Designing a helical minibinder for a Corynebacterium DUF2505 protein

A tryptophan on one of the target's helices marked the binding site, surrounded by hydrophobic side chains and a scattering of charged ones. The target was a DUF2505 domain-containing protein from Corynebacterium, and the binder was a 65-residue design with two helices. Every effect described here rests on a computer's assessment of a predicted interface, so neither structures nor outcomes were measured.

Target sequence: MTTNSENTHSIGFPLADVHAALSSQEYWEYEAKNIGDEPGEVRSFTGGPNVKAELAEKLPIDAVPESFRAMVPAALELARTVTLGPIEGGRATGTVTAEVSGLPVKFNADLVLQDADGATTLNAKSAVDVKIPMMGSMLEPKIMAWVEQFIAHESSLIEKYLKENA

Starting binder: DDEDEEELAKLPRKMLVLIIVVIAVFEAGGGSPEAEALMEELEAEIDQLQEKIKKARERRKRRRQ

Modelled complex:
């Protein structure tokens, strides 16, 4: 089953600044340190003209209630791959793919960064693929809500990074 | 401020972990009444986290305006 959503976020910096941040290893090291409660890892990074960042983080296994601890793997890893193309005609396109190790849930998003009068809009067309029959009505809204919060948080981190490094 | 930033970093990861636990309970218990009860309990916790995240984001948005 696949669920789709589209969301747009504003970043209060010009597209050139946002794109330059996302094209730097420094931003992804900052993002890994700040996106969760434990530092993540930049496993690989290739800067422009076609950016690719491969990221991993351990999910907080101690958030699993003690009574359920035996039912989940001892380690949970969220792995992400982000791509971003060059700016062309006031916009740049990219992708995010993400998965949790050993689980039948994947999400991906197609990203568009676009110039908006001195700010940047980030548009995300997201898809969640849950390969578990009969789980859709209960989990679908919660997984998509998580995806939406994740993208909103990413947008805020970019803005925070630029404020701190401008 | 710092509390909102910490919540926005931490709580979504916790929420994701609880979603993962729901999947694990479902796969281990199928449709049994015991598994259904556990998933409902976890769903309530997920909903509470979602609300906290939403409120933290709204507070941060107001501060940035």
């Amino acid at each position: 089953m696949t669920t789709n959503s589209e969301n747009t976020h504003s970043i209060g910096f010009p597209l050139a600044d946002v794109h330059a941040a996302l094209s730097s290893q420094e931003y992804w090291e900052y993002e890994a340190k700040n996106i969760g409660d434990e530092p993540g890892e930049v496993r690989s990074f290739t800067g422009g003209p076609n950016v690719k960042a491969e990221l991993a983080e351990k999910l907080p296994i101690d958030a699993v209630p003690e009574s359920f601890r035996a039912m989940v793997p001892a380690a949970l890893e969220l792995a992400r791959t982000v791509t971003l193309g060059p700016i062309e005609g006031g916009r740049a396109t990219g992708t995010v793919t993400a998965e949790v190790s050993g689980l039948p849930v994947k999400f991906n998003a197609d990203l568009v960064l676009q110039d908006a009068d001195g700010a940047t809009t980030l548009n995300a067309k997201s898809a969640v693929d849950v390969k578990i029959p009969m789980m859709g009505s209960m989990l679908e809204p919660k997984i998509m809500a998580w995806v939406e919060q994740f993208i909103a948080h990413e947008s805020s981190l970019i803005e925070k990074y630029l404020k701190e490094n401008a | 401020d710092d509390e909102d930033e910490e919540e926005l970093a931490k709580l979504p990861r916790k929420m994701l972990v609880l979603i993962i636990v729901v999947i694990a309970v479902f796969e281990a218990g199928g449709g049994s009444p015991e598994a259904e009860a556990l998933m409902e309990e976890l769903e309530a916790e997920i909903d509470q986290l979602q609300e906290k995240i939403k409120k933290a984001r709204e507070r941060r948005k107001r501060r940035r305006q």

At the start, the binder's first helix lay against that tryptophan, the target's Trp146, and its second ran past the target's Lys142 and Gln149. Each round edited the baseline, meaning the best design up to that point, and was compared with it. Edits were carried forward only when they improved the prediction.

1. Consider Ile19Lys with Leu38Ile. Relative to the baseline, predicted affinity was greatly lowered. The binder's Ile19, in the first helix, had rested against the target's Lys142 and Ile143, and its Leu38, in the second, against the target's Phe68. The variant could not be placed reliably on the target. A positive charge in a hydrophobic contact beside another lysine was a plausible cause, though the edits were not separated.

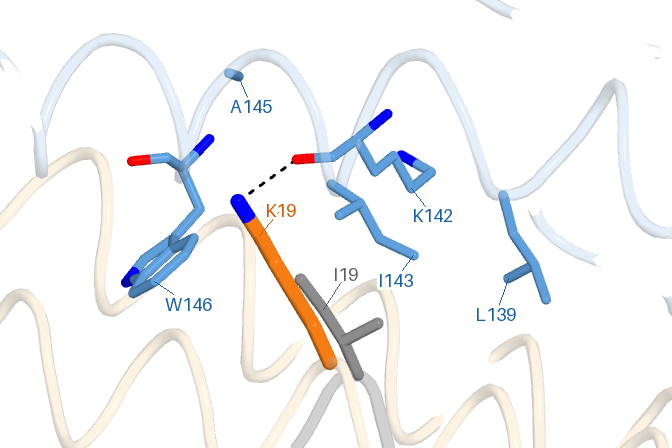
Ile19Lys near the target's Lys142, Ile143 and Trp146, with the old side chain in gray, the new one in orange and target residues in blue. These views use one predicted model apiece and draw its polar contacts as dashes; the text follows the consensus of the predictions, so the two can differ.

2. Computationally, the binder carrying Ala28Lys and Leu38Met bound comparably to the baseline. Where alanine had only grazed the target's Met71, lysine lay against it and hydrogen-bonded to its backbone. The binder's Met38 kept the contact with the target's Phe68, while its Arg57 lost a hydrogen bond to the backbone of the target's Gln149. Gains and losses may have cancelled.

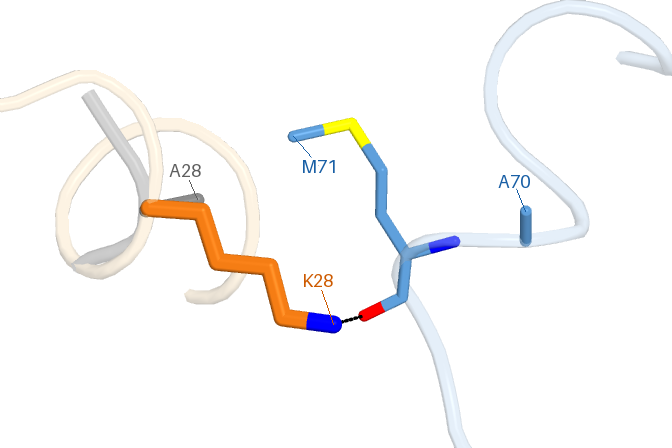
Ala28Lys beside the target's Ala70 and Met71.

3. With Glu5Gln and Ala24Met in place, the binder was expected to bind about as well as before. Gln5, early in the binder's first helix, only brushed the target's helix from His153 to Lys160. At binder position 24, methionine traded alanine's contact with the target's Met71 for Val72, Pro73 and Leu103. The binder's Arg60 also lost its hydrogen bond to the target's Ser156.

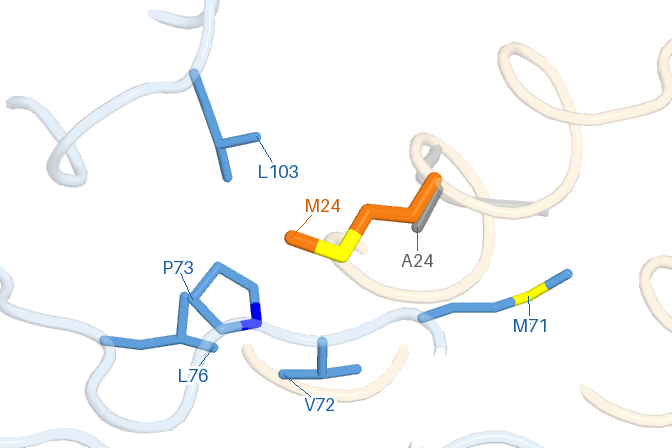
Ala24Met among the target's Met71, Val72, Pro73 and Leu103.

4. When the binder took on Phe26Leu, Arg60Thr and Arg64Pro, the result was no change in predicted binding. Leucine kept phenylalanine's contacts with the target's Ile132 and Met135 and added Leu139. At the end of the binder's second helix, the arginine edits removed a hydrogen bond to the target's Ser156 and a salt bridge to its Glu159, suggesting that these outlying links were dispensable.

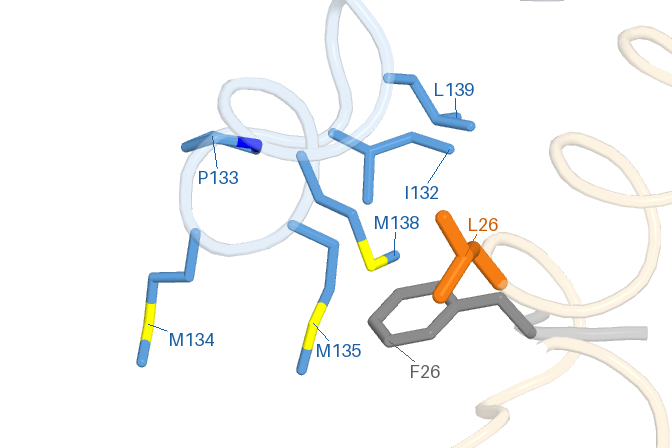
Phe26Leu near the target's Ile132, Met135 and Leu139.

5. Val17Tyr and Arg64Pro were tried, and modelled binding dropped. The binder's Val17 had sat against the target's Pro60, Ala63 and Val64. Tyrosine gave up Val64, reached Leu59 and hydrogen-bonded to Glu57, while neighboring binder residues lost some of their contacts. Since Arg64Pro had been tolerated in round 4, the rigid, bulky ring was the likelier culprit.

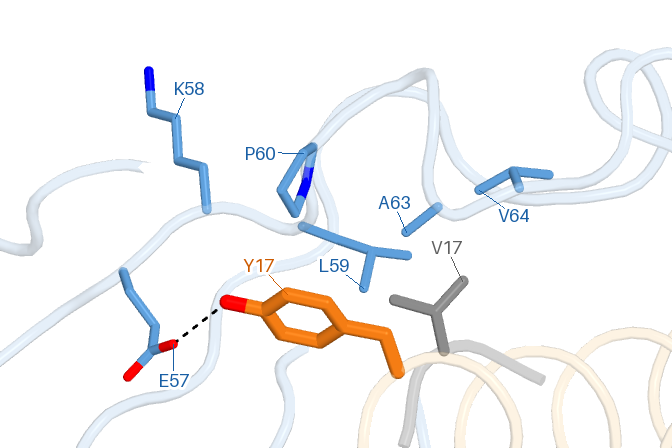
Val17Tyr with the target's Glu57, Leu59, Pro60, Ala63 and Val64.

6. Consider Arg13Leu with Gln50Phe, which tended to leave predicted binding alone. The binder's Arg13 had formed a salt bridge with the target's Glu57 and touched Ile35, Gly36 and Pro60, whereas leucine met only Leu59 and Pro60. On the binder's second helix, Phe50 settled against the target's Ala145 and Gln149. Either the salt bridge mattered little or the new packing compensated.

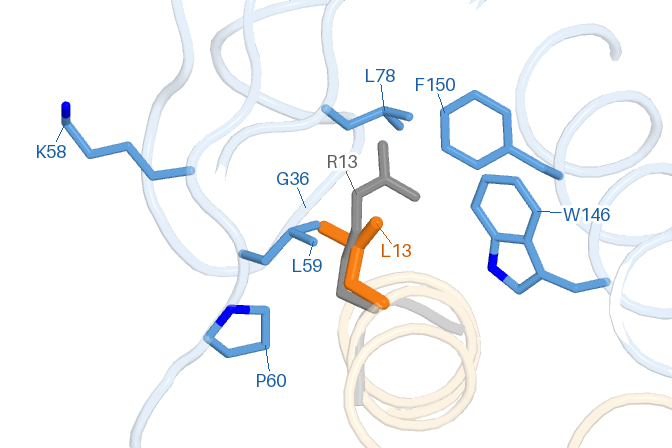
Arg13Leu near the target's Gly36, Leu59 and Pro60.

7. Consider Leu8Ser, Arg13Lys and Leu42Val. Against the baseline, computed affinity was sharply lowered, and no dependable bound arrangement emerged. The binder's Leu8 had skimmed the target's His153, its Arg13 had paired with the target's Glu57, and its Leu42 had leaned on the target's Phe68. Lysine preserved the charge, but serine and valine are smaller than leucine and poorer helix formers, which may have hurt.

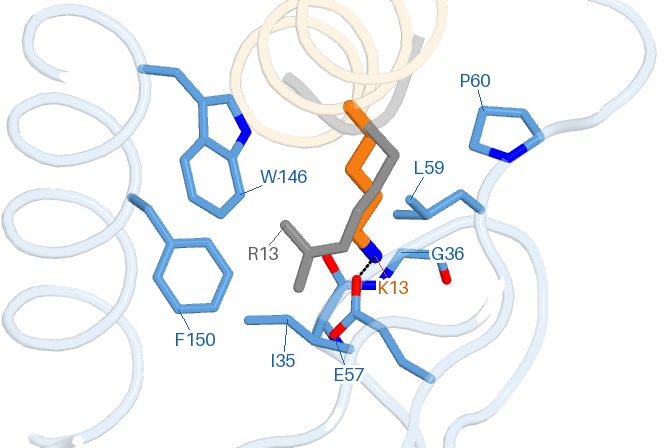
Arg13Lys near the target's Ile35, Glu57 and Pro60.

8. In the calculations, the binder carrying Phe26His bound much like the baseline. At this end of the binder's first helix, histidine kept the contact with the target's Met135 but let go of Ile132. Because the edit stood alone, it indicated that the position could accept a smaller, more polar ring.

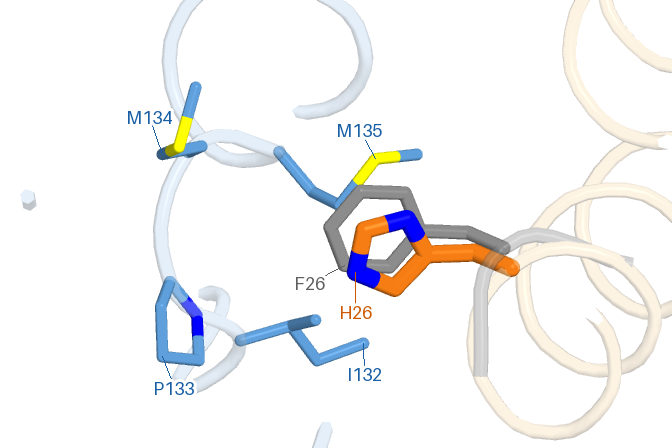
Phe26His beside the target's Ile132 and Met135.

9. With Glu5Met and Val21Thr in place, the binder was predicted to bind better, and it became the baseline. Glutamate had hardly reached the target's Lys160, but methionine lay along His153, Ser156, Leu157 and Lys160. The binder's Thr21 kept the target's Phe68 and exchanged Val64 for Val72, and its Lys10 gained a salt bridge to the target's Asp37. Methionine's flexible hydrophobic chain offered a reasonable explanation, although neither edit was tested alone.

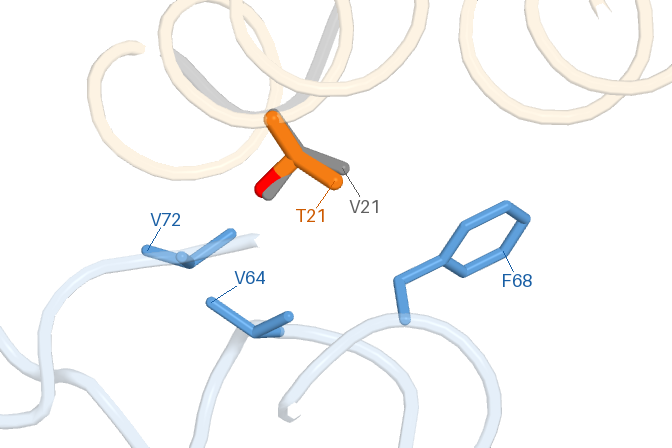
Val21Thr among the target's Val64, Phe68 and Val72.

10. Giving the binder Val17Met resulted in no change in computed binding. Methionine retained valine's contacts with the target's Leu59, Pro60, Ala63 and Val64 and added Ile61. Elsewhere, the salt bridge from the binder's Lys10 to the target's Asp37 disappeared. A flexible side chain apparently fitted here more easily than tyrosine had.

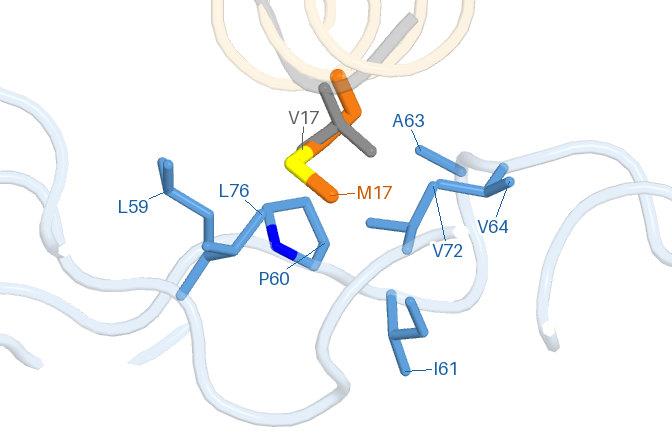
Val17Met along the target's stretch from Leu59 to Val64.

11. Glu45Asp and Arg64Tyr were tried, and modelled binding held steady. On the binder's second helix, aspartate lost glutamate's faint contact with the target's Pro65. Tyrosine gave up arginine's salt bridge to the target's Glu159 and merely brushed Lys163. As in round 4, that bridge seemed to contribute little.

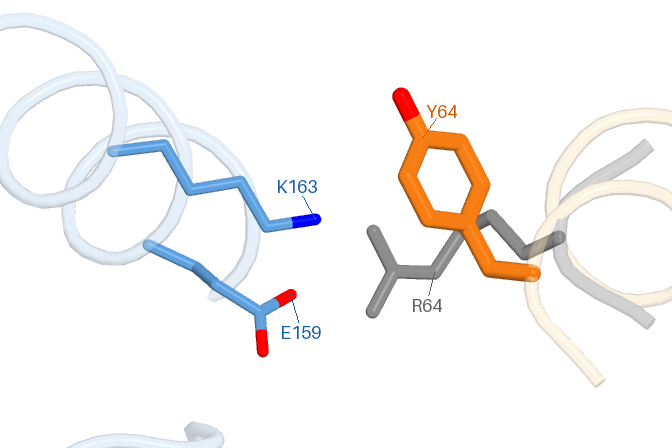
Arg64Tyr near the target's Glu159 and Lys163.

12. Consider Leu8Tyr, Arg13His and Ile53Ser, which together greatly worsened predicted binding. The binder's Tyr8, like leucine, scarcely met the target's His153. Its His13 replaced the salt bridge to the target's Glu57 with a hydrogen bond and lost Ile35 and Phe150. Its Ser53 hydrogen-bonded to the target's Gln149 instead of packing there. The binder's Met5 and Ala9 also left the target's His153. Lost packing may have added up, but no single edit could be blamed.

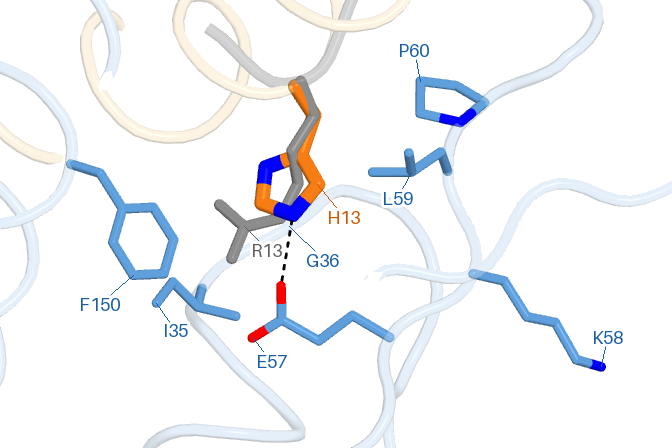
Arg13His near the target's Ile35, Glu57, Leu59 and Phe150.

13. Consider Ala9Tyr with Leu42Ile. Compared with the baseline, expected affinity was lowered. Tyrosine kept alanine's contacts with the target's Ile35 and His153 and added Asn34 and Leu157, while the binder's Ile42 held the target's Phe68 but lost Pro65. The ring may have crowded its surroundings. Alternatively, position 42 may have disfavored branching next to the backbone, a feature shared with valine in round 7.

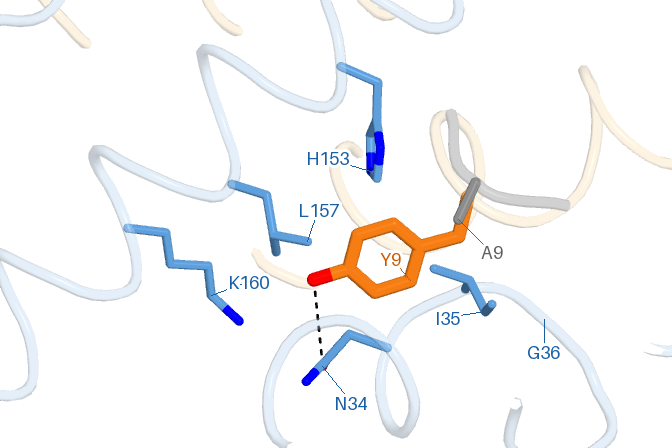
Ala9Tyr among the target's Asn34, Ile35, His153 and Leu157.

14. Computationally, the binder carrying Ala24Tyr bound more favorably than the baseline and replaced it. Alanine had touched the target's Met71, whereas tyrosine reached Val72, Pro73 and Leu103, and the binder's Ile23 also came against the target's Leu103. This lone edit earned the credit. Methionine had reached the same residues in round 3 without a net gain, so the broad, flat ring probably suited this hydrophobic patch better.

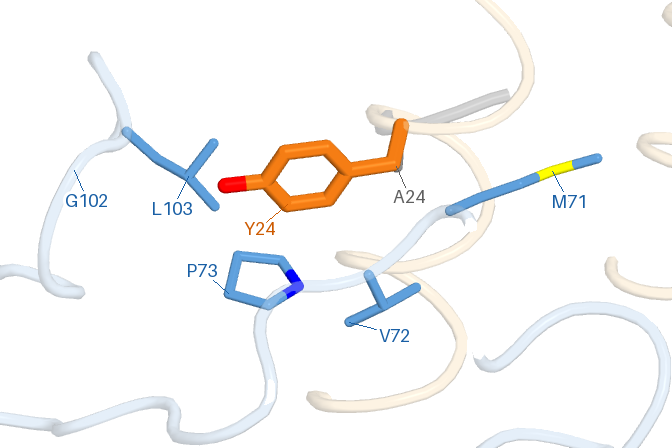
Ala24Tyr against the target's Val72, Pro73 and Leu103.

15. With Lys14Arg in place, the binder was expected to bind about the same. Arginine kept lysine's contact with the target's Ala63 and added a salt bridge to Asp62, while the binder's Arg13 lost its packing against the target's Glu57. Salt bridges open to water often yield little, which may have been the case here.

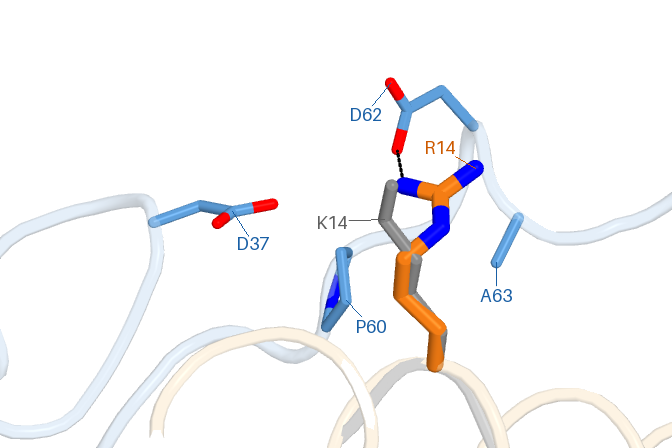
Lys14Arg near the target's Asp62 and Ala63.

16. When the binder took on Asp1Asn, Pro12Leu and Leu38Gln, the result was a large improvement in predicted binding, and all were carried forward. The binder's Leu12 kept proline's backbone hydrogen bond to the target's Trp146 and added packing against Gln149, Phe150 and His153. Its Asn1 made no lasting contact, and its Gln38 still met the target's Phe68. Pro12Leu was the likeliest contributor, adding hydrophobic surface and removing a helix-straining proline, but it was not isolated.

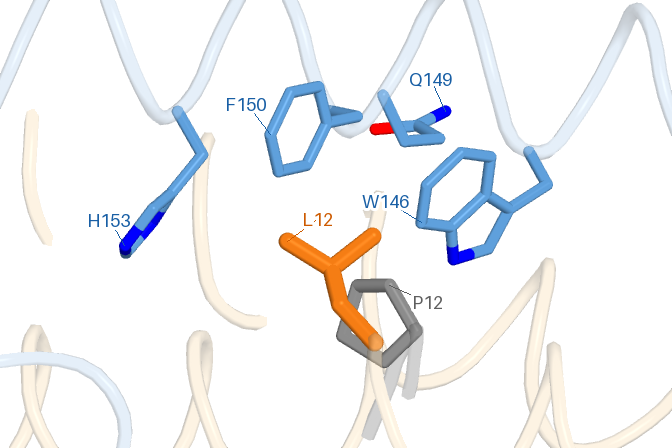
Pro12Leu with the target's Trp146, Gln149, Phe150 and His153.

17. Leu16Arg, Ile19Leu and Phe26Tyr were tried, and modelled binding fell. The binder's Leu16 had nestled among the target's Leu59, Leu78 and Trp146. Arginine kept Trp146 and formed a salt bridge with Glu57, but lost both leucines. The binder's Leu19 added a contact with the target's Trp146, and its Tyr26 a hydrogen bond to the backbone of the target's Pro133. As those edits preserved their packing, the charge in a hydrophobic spot was the main suspect.

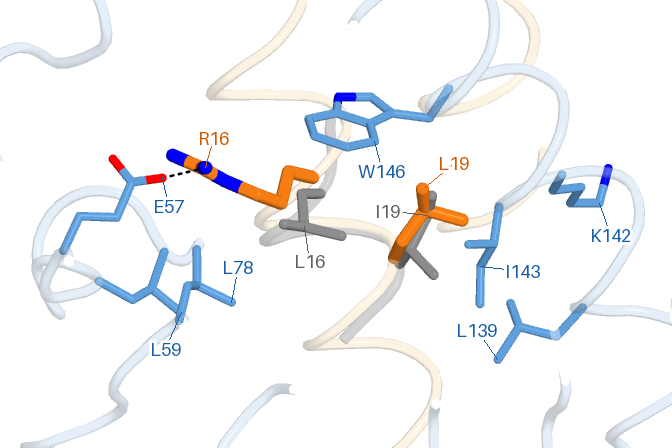
Ile19Leu and Leu16Arg near the target's Glu57, Leu59, Leu78, Ile143 and Trp146.

18. Consider Arg13Lys, Thr21Phe and Glu43Leu, which left computed binding about where it was. The binder's Lys13 kept the target's Ile35 but lost Pro60 and the Glu57 salt bridge. Its Phe21 added the target's Val64 and Pro65 just as its Val17 and Leu18 lost them, an apparent exchange of packing. Its Leu43, like glutamate, lay against the target's Met138 and Lys142. Lysine's acceptance here suggested that round 7 had suffered mainly from its other edits.

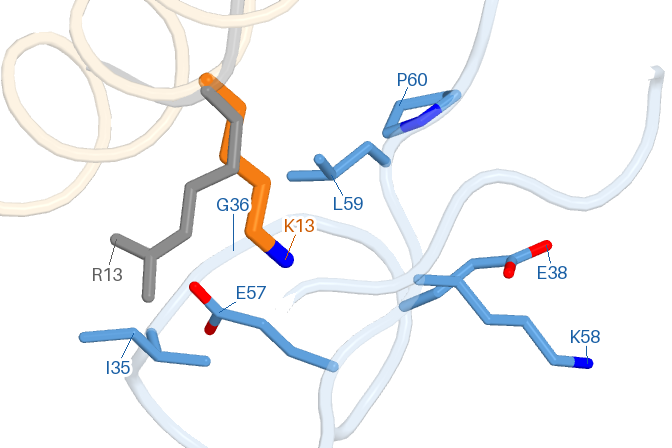
Arg13Lys near the target's Ile35, Glu57 and Pro60.

19. Consider Val17Met on this later baseline. Predicted affinity was neither raised nor lowered. Methionine met the same target residues as valine, namely Leu59, Pro60, Ala63 and Val64, while the binder's Leu42 slipped off the target's Pro65. As in round 10, extra length brought no evident benefit.

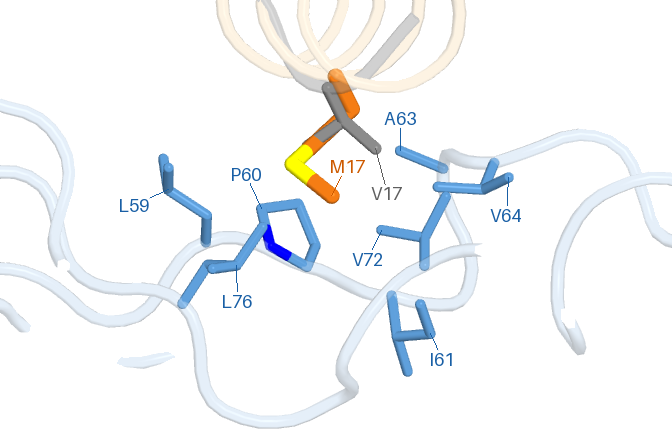
Val17Met beside the target's Leu59, Pro60, Ala63 and Val64.

The best design was the one from round 16, carrying Asp1Asn, Glu5Met, Pro12Leu, Val21Thr, Ala24Tyr and Leu38Gln. Its interface was modelled with confidence, and it was predicted to bind far better than the starting design.

Final binder: NDEDMEELAKLLRKMLVLIITVIYVFEAGGGSPEAEAQMEELEAEIDQLQEKIKKARERRKRRRQ

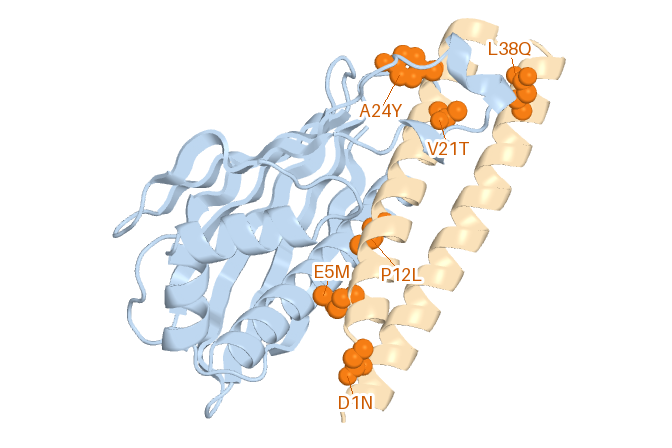
The whole final complex, with the target in pale blue, the binder in pale orange and the side chains that differ from the start as orange spheres.

The predictions favored a binder whose first helix presented a long hydrophobic face. Its core was Leu16 against the target's Leu59, Leu78 and Trp146, with Ile19 against Lys142 and Ile143; valine or methionine suited position 17. The unedited binder residues Met15, Ile20 and Ile23 continued that face. The favored designs extended it with methionine at position 5 along the target's His153 to Lys160, leucine at 12 beside the target's Phe150, and tyrosine at 24 on the target's Val72, Pro73 and Leu103. Only the tyrosine's benefit was shown in isolation.

Binder positions 21, 26 and 64 accepted varied side chains, and salt bridges from positions 13, 14 and 64 made little apparent difference. The predictions argued against positive charge at 16 or 19 and tyrosine at 9 or 17, and for keeping leucine at 8 and 42 and isoleucine at 53, although each of these cautions came from combined edits. Above all, they favored closely fitted hydrophobic packing along the first helix over additional polar contacts.